Editing a nanobody against YrdA

A loop tyrosine marks this site on protein YrdA from a Porphyromonadaceae bacterium: the starting nanobody meets it with two side chains and a backbone hydrogen bond. The site also offers other tyrosines, prolines and several acidic residues.

Target: MHTLYEKSTVEIGDYVSIGHNVTVHGAKIDDYALIGMGAILLDYAHVGEGAIVAAGALVLSNTVIPPYTLWAGVPAKFVKNVEPEKTNEMNRKIAHNYAMYSGWFKDEKSE

Starting nanobody: EVQLQESGGGLVQAGGSLRLSCAASGRSVSSLNVGWFRQAPGKEREFVAEIKSKGDRTYYADSVKGRFTISRDNAKNTVYLQMNSLKPEDTAVYYCAAKEDGKYPFSYWGQGTQVTVSS

All structures and binding outcomes here come from computation, not measurement. Numbering runs sequentially along each chain, with no antibody scheme. Every edit is in the binder, and each variant is made from and compared with the current lead, initially the starting nanobody.

We begin in CDR3 with G to P at position 102, P to S at 105 and F to P at 106. G102 makes a backbone hydrogen bond to target Y32, P105 rests on target E85, and F106 packs against target Y68 and P84, bonding backbone to backbone with the latter. Computed binding goes down, and no reliable pose emerges. Proline lacks an amide hydrogen, so backbone bonds may be at stake.

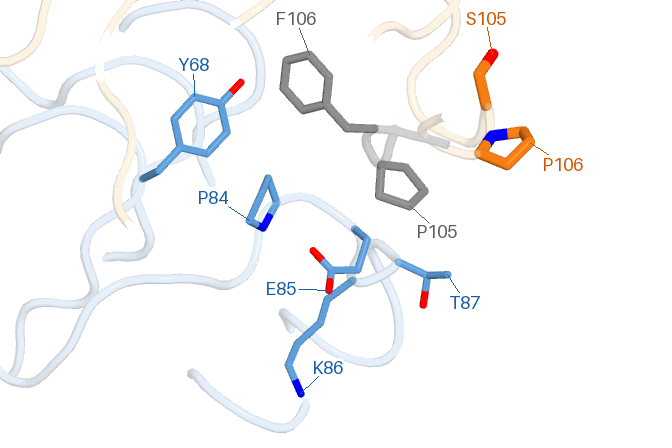
F106P and P105S overlaid on the earlier pose near target Y68, P84 and E85, with old side chains gray, new ones orange and target residues blue. In every panel, a dashed line is a polar contact in that particular model; the text follows the consensus of the predictions, so the two can differ.

Next come K to Y at position 103, Y to F at 104 and F to V at 106. K103 grazes target Y32, Y104 packs against it and hydrogen-bonds to target N91, and F106 covers target Y68 and P84. This is a poorer predicted binder, of uncertain placement. Losing the hydroxyl at 104 or the ring at 106 could be responsible.

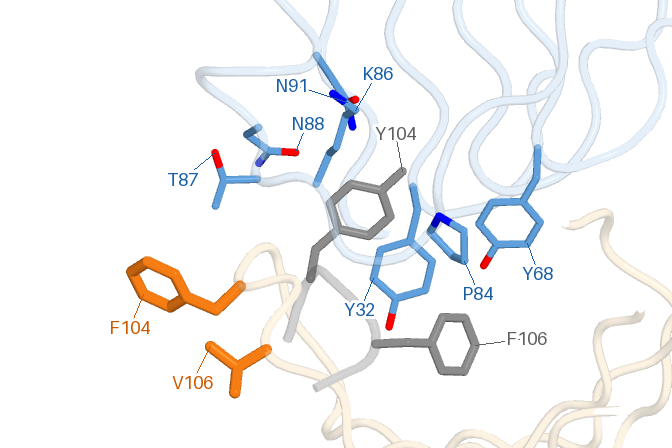
Y104F and F106V overlaid on the earlier pose near target Y32, Y68, P84 and N91.

Now take D to N at position 101, G to K at 102 and Y to L at 104. D101 brushes target Y15 and Y32, while the other two engage Y32 directly. The variant comes out behind in the prediction. Its pose is unsettled, but leucine may substitute poorly for a flat ring.

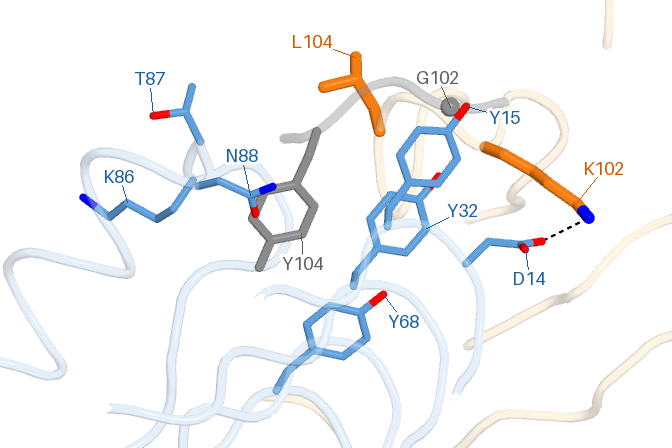
Y104L and G102K near target Y15, Y32 and Y68.

Another variant rearranges charges: S to D at position 31, D to K at 101 and K to E at 103. S31, in CDR1, has no persistent contact, and the others only skim the target's tyrosines. The edits are expected to hurt. Without a trustworthy pose, contacts cannot say why.

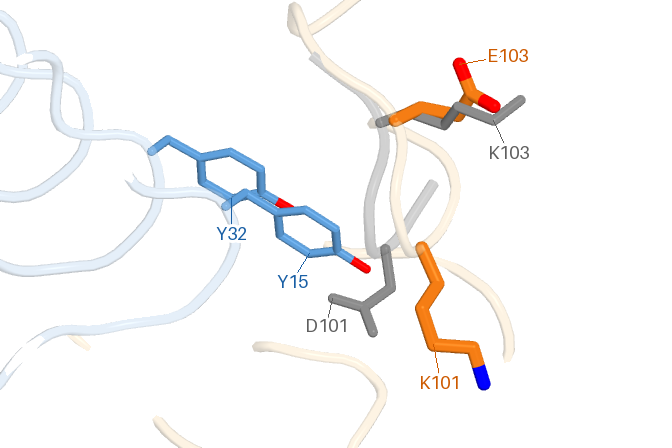
K103E and D101K beside target Y15 and Y32.

E to V at position 50 removes a CDR2 charge close to the like-charged target E49, while F to L at 106 replaces the ring on target Y68 and P84. The pair is predicted to diminish binding and docks inconclusively. Losing the ring perhaps outweighs any relief from repulsion.

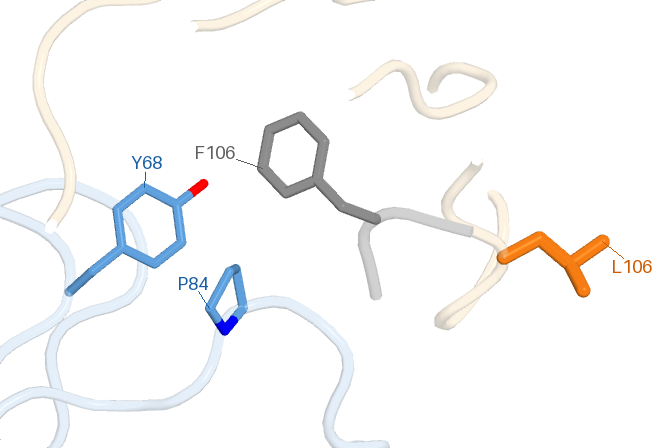
F106L overlaid on the earlier pose near target Y68 and P84.

Then come R to H at position 57, K to F at 99 and G to L at 102. R57 has no regular partner, K99 lies against target Y32 and hydrogen-bonds to Y68, and G102 bonds to target Y32. Computed binding falls, leaving the pose in doubt. Phenylalanine cannot supply lysine's hydrogen bond, which may contribute.

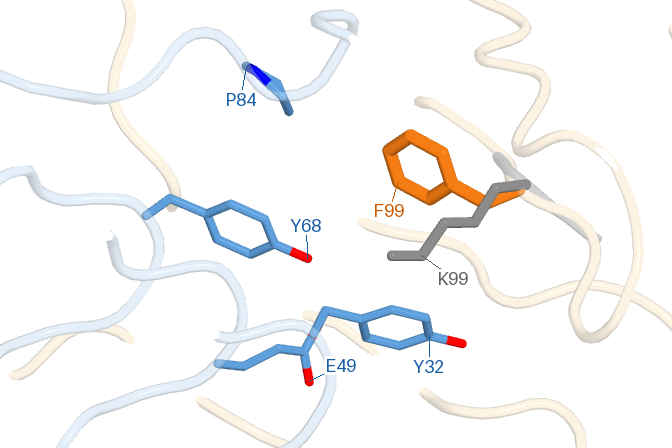
K99F overlaid on the earlier pose among target Y32, E49 and Y68.

Consider K to E at position 103 with P to L at 105, where the old residues graze target Y32 and rest on target E85, respectively. The variant comes out far ahead in the prediction and becomes the current lead. E103 forms a salt bridge with target K86, and L105 spreads over target P84, E85, K86 and I94. Binder D101 and Y104 gain hydrogen bonds to target Y15 and the G50 backbone, respectively. Charge pairing and broader packing may both contribute.

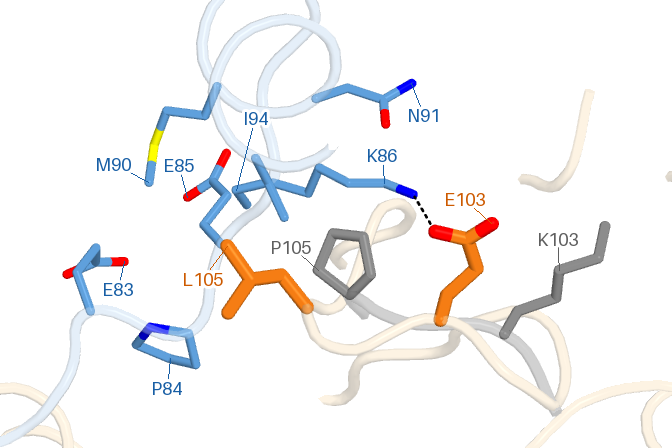
P105L and K103E near target P84, E85, K86 and I94.

On that background come N to D at position 33, K to R at 99 and L to P at 105. N33, in CDR1, brushes target Y32; K99 touches target Y32 and Y68 and now pairs with E49; L105 has the packing just described. Computed binding goes up, and all three edits carry forward. D33 hydrogen-bonds to target Y32, R99 keeps lysine's partners, and P105 lies along target E85 to T87. In CDR2, E50 bonds to target Y68, while K52 and Y59 settle against target E49. These gains apparently outweigh losses that include E103's salt bridge.

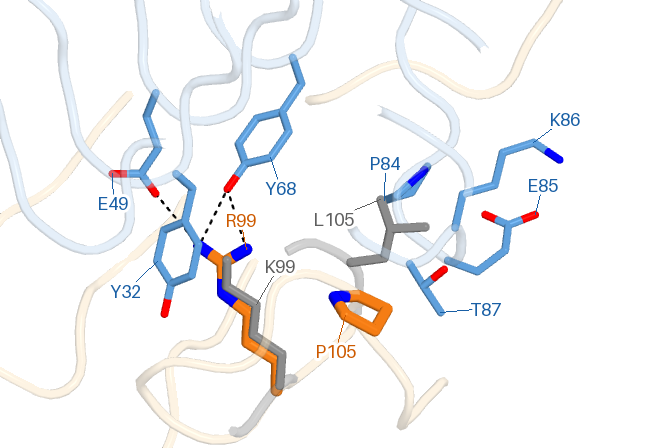
L105P and K99R with target Y32, E49, Y68 and E85.

D to E at position 101 and E to Q at 103 alter a residue that packs and hydrogen-bonds with target Y15 and one that skims target Y32. Predicted binding is essentially unchanged, so the current lead stays. The same contacts persist, as seems reasonable for such similar side chains.

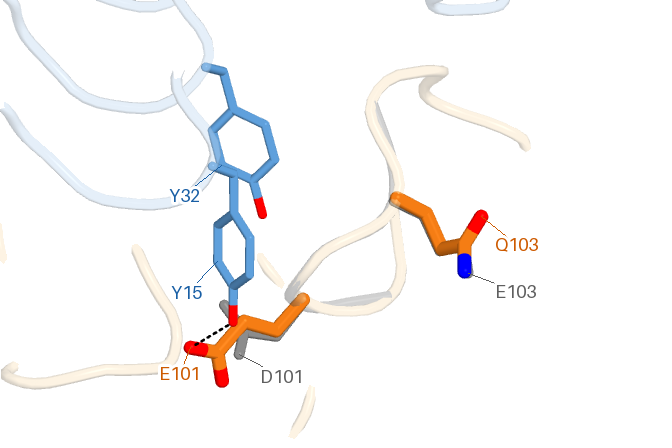
D101E and E103Q beside target Y15 and Y32.

The next variant has D to P at position 101, P to Y at 105 and F to Y at 106. On the target, the old residues touch Y15, the E85 to T87 stretch, and Y68 with P84, respectively. It is a much poorer predicted binder. Y105 reaches target R92, but P101 loses the bond to target Y15, Y106 leaves target Y68, and framework W109 comes off target P84. The new contacts probably fail to repay these losses.

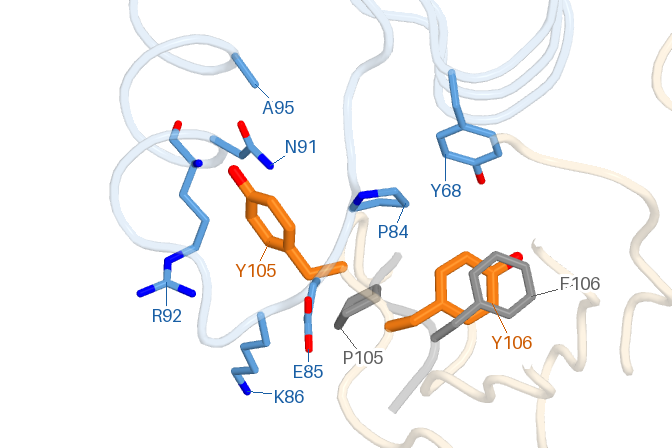
P105Y and F106Y near target Y68, P84 and R92.

R to S at position 57 removes an arginine now salt-bridged to target D31, and G to S at 102 changes the glycine bonded to target Y32. Computed binding drops sharply, with no dependable pose. The lost charge pair, the lost backbone freedom or both could explain it.

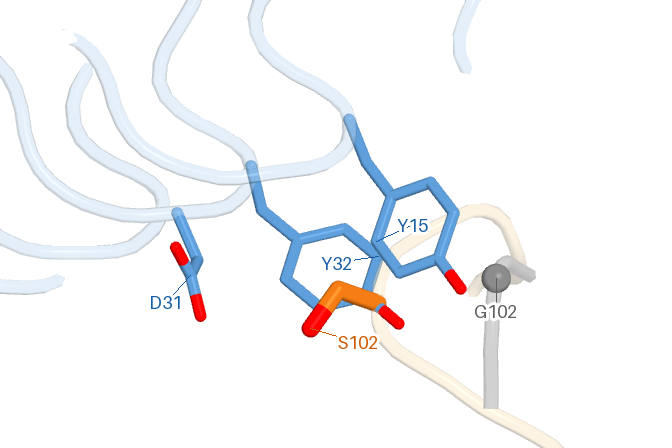
G102S overlaid on the earlier pose near target Y15, D31 and Y32.

Within CDR2 we have G to D at position 55, R to K at 57 and Y to L at 59. G55 has no lasting contact, R57 pairs with target D31, and Y59 leans on target E49. The set is predicted to boost binding and becomes the current lead. L59 touches target P67 as well as E49, and framework R45 gains a backbone hydrogen bond to target N81. Neither D55 nor K57 holds a contact, and binder E50 loses its bond to target Y68. Leucine's nonpolar fit against proline is a plausible cause, though not isolated.

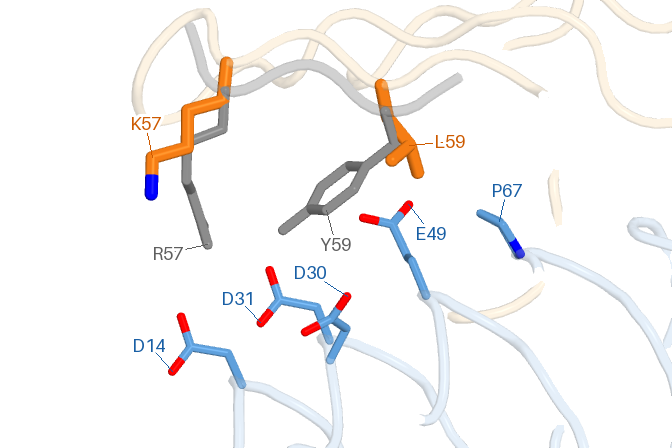
Y59L and R57K near target D31, E49 and P67.

E to T at position 50 removes the acid near target E49, while P to R at 105 replaces the proline on target E85 and T87. The prediction stays about level, and neither edit is kept. T50 hardly reaches target E49; R105 lies along target E85 to T87 and bonds to the E85 backbone. These seemingly favorable changes do not explain the flat result.

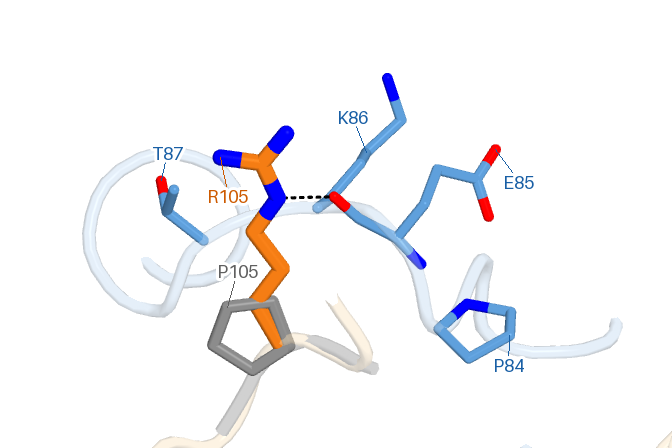
P105R alongside target P84, E85, K86 and T87.

With E to K at position 103 and F to Y at 106, the affected contacts are a light touch on target Y32 and the hold on target Y68 and P84. Computed binding is much the same, and the current lead stands. K103 still only grazes its neighbor, while Y106 keeps the backbone bond and packs against target P84. An aromatic replacement seems tolerable here.

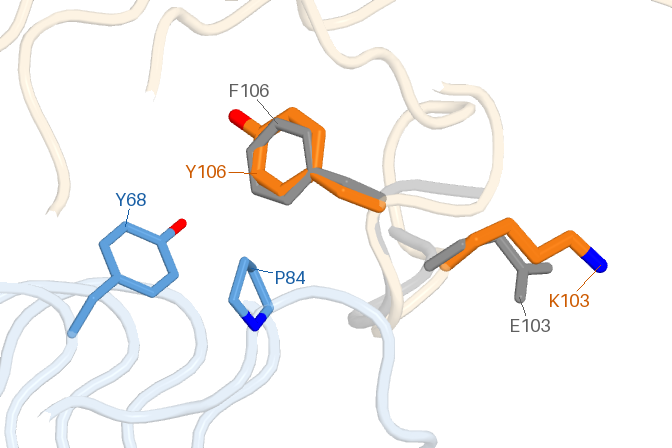
F106Y and E103K with target Y68 and P84.

Now come G to A at position 102, E to D at 103 and Y to P at 104. All three old residues meet target Y32, E103 only faintly; Y104 also packs against target G50 and N88 and bonds to the G50 backbone. The variant falls far behind in the prediction. A102 and D103 make no stable contact, P104 retains only target Y32, and binder D101 loses its bond to target Y15. Probably both the missing ring and an altered loop shape matter.

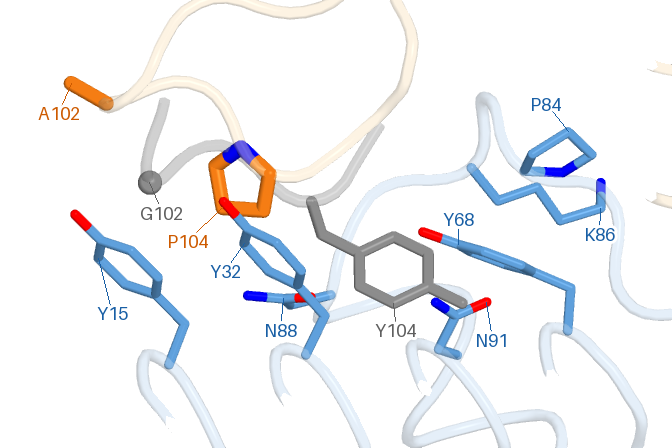
Y104P and G102A near target Y15, Y32 and N88.

G to M at position 102 and P to V at 105 replace the glycine bonded to target Y32 and the proline on target E85 and T87. They are expected to hurt badly. Yet M102 keeps the bond, V105 keeps the packing, and methionine lies against target Y15, where binder D101 no longer packs. The contacts explain little; loop strain is one possibility.

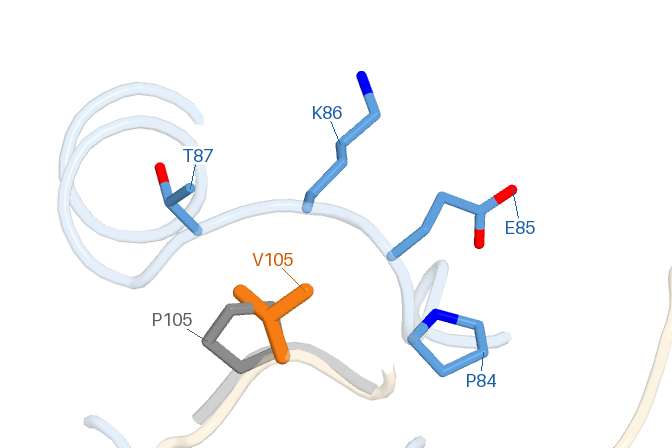
P105V alongside target P84, E85, K86 and T87.

The best design overall is therefore the one that introduced L59, carrying D33, D55, K57, L59, R99 and E103 as its differences from the start. It is a far better predicted binder than the starting nanobody, with a confidently modelled interface.

Final nanobody: EVQLQESGGGLVQAGGSLRLSCAASGRSVSSLDVGWFRQAPGKEREFVAEIKSKDDKTLYADSVKGRFTISRDNAKNTVYLQMNSLKPEDTAVYYCAAREDGEYPFSYWGQGTQVTVSS

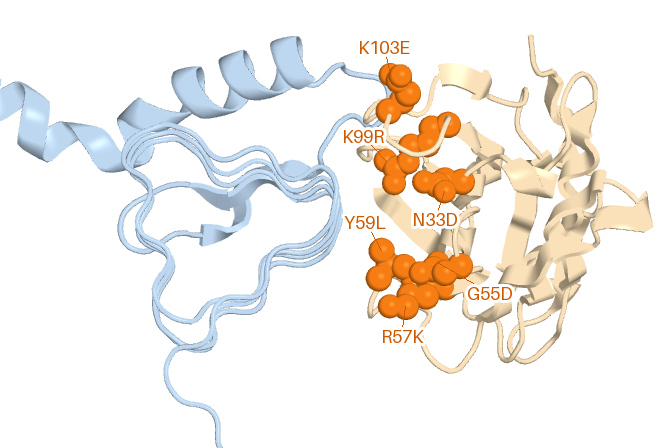
The final complex, with the target pale blue, the binder pale orange and side chains that differ from the start as orange spheres.

The predictions favor a CDR3 fitted around the target's tyrosines. That means a long positive side chain at 99 for target Y32, E49 and Y68, an acid at 101 for target Y15, glycine at 102, tyrosine at 104 against target Y32 and G50, and an aromatic ring at 106 by target Y68 and P84. In CDR2, K52 and K54 answer the acidic patch of target D14, D31 and E49, and leucine at 59 covers target P67. Framework F37, F47 and W109 supply aromatic packing for the target's prolines.

Positions 103 and 105 look more permissive, although extra contacts from 105 do not assure better computed binding. The predictions argue against replacing G102 or Y104, or removing the ring at 106: every such variant falls behind, though each also carries other edits.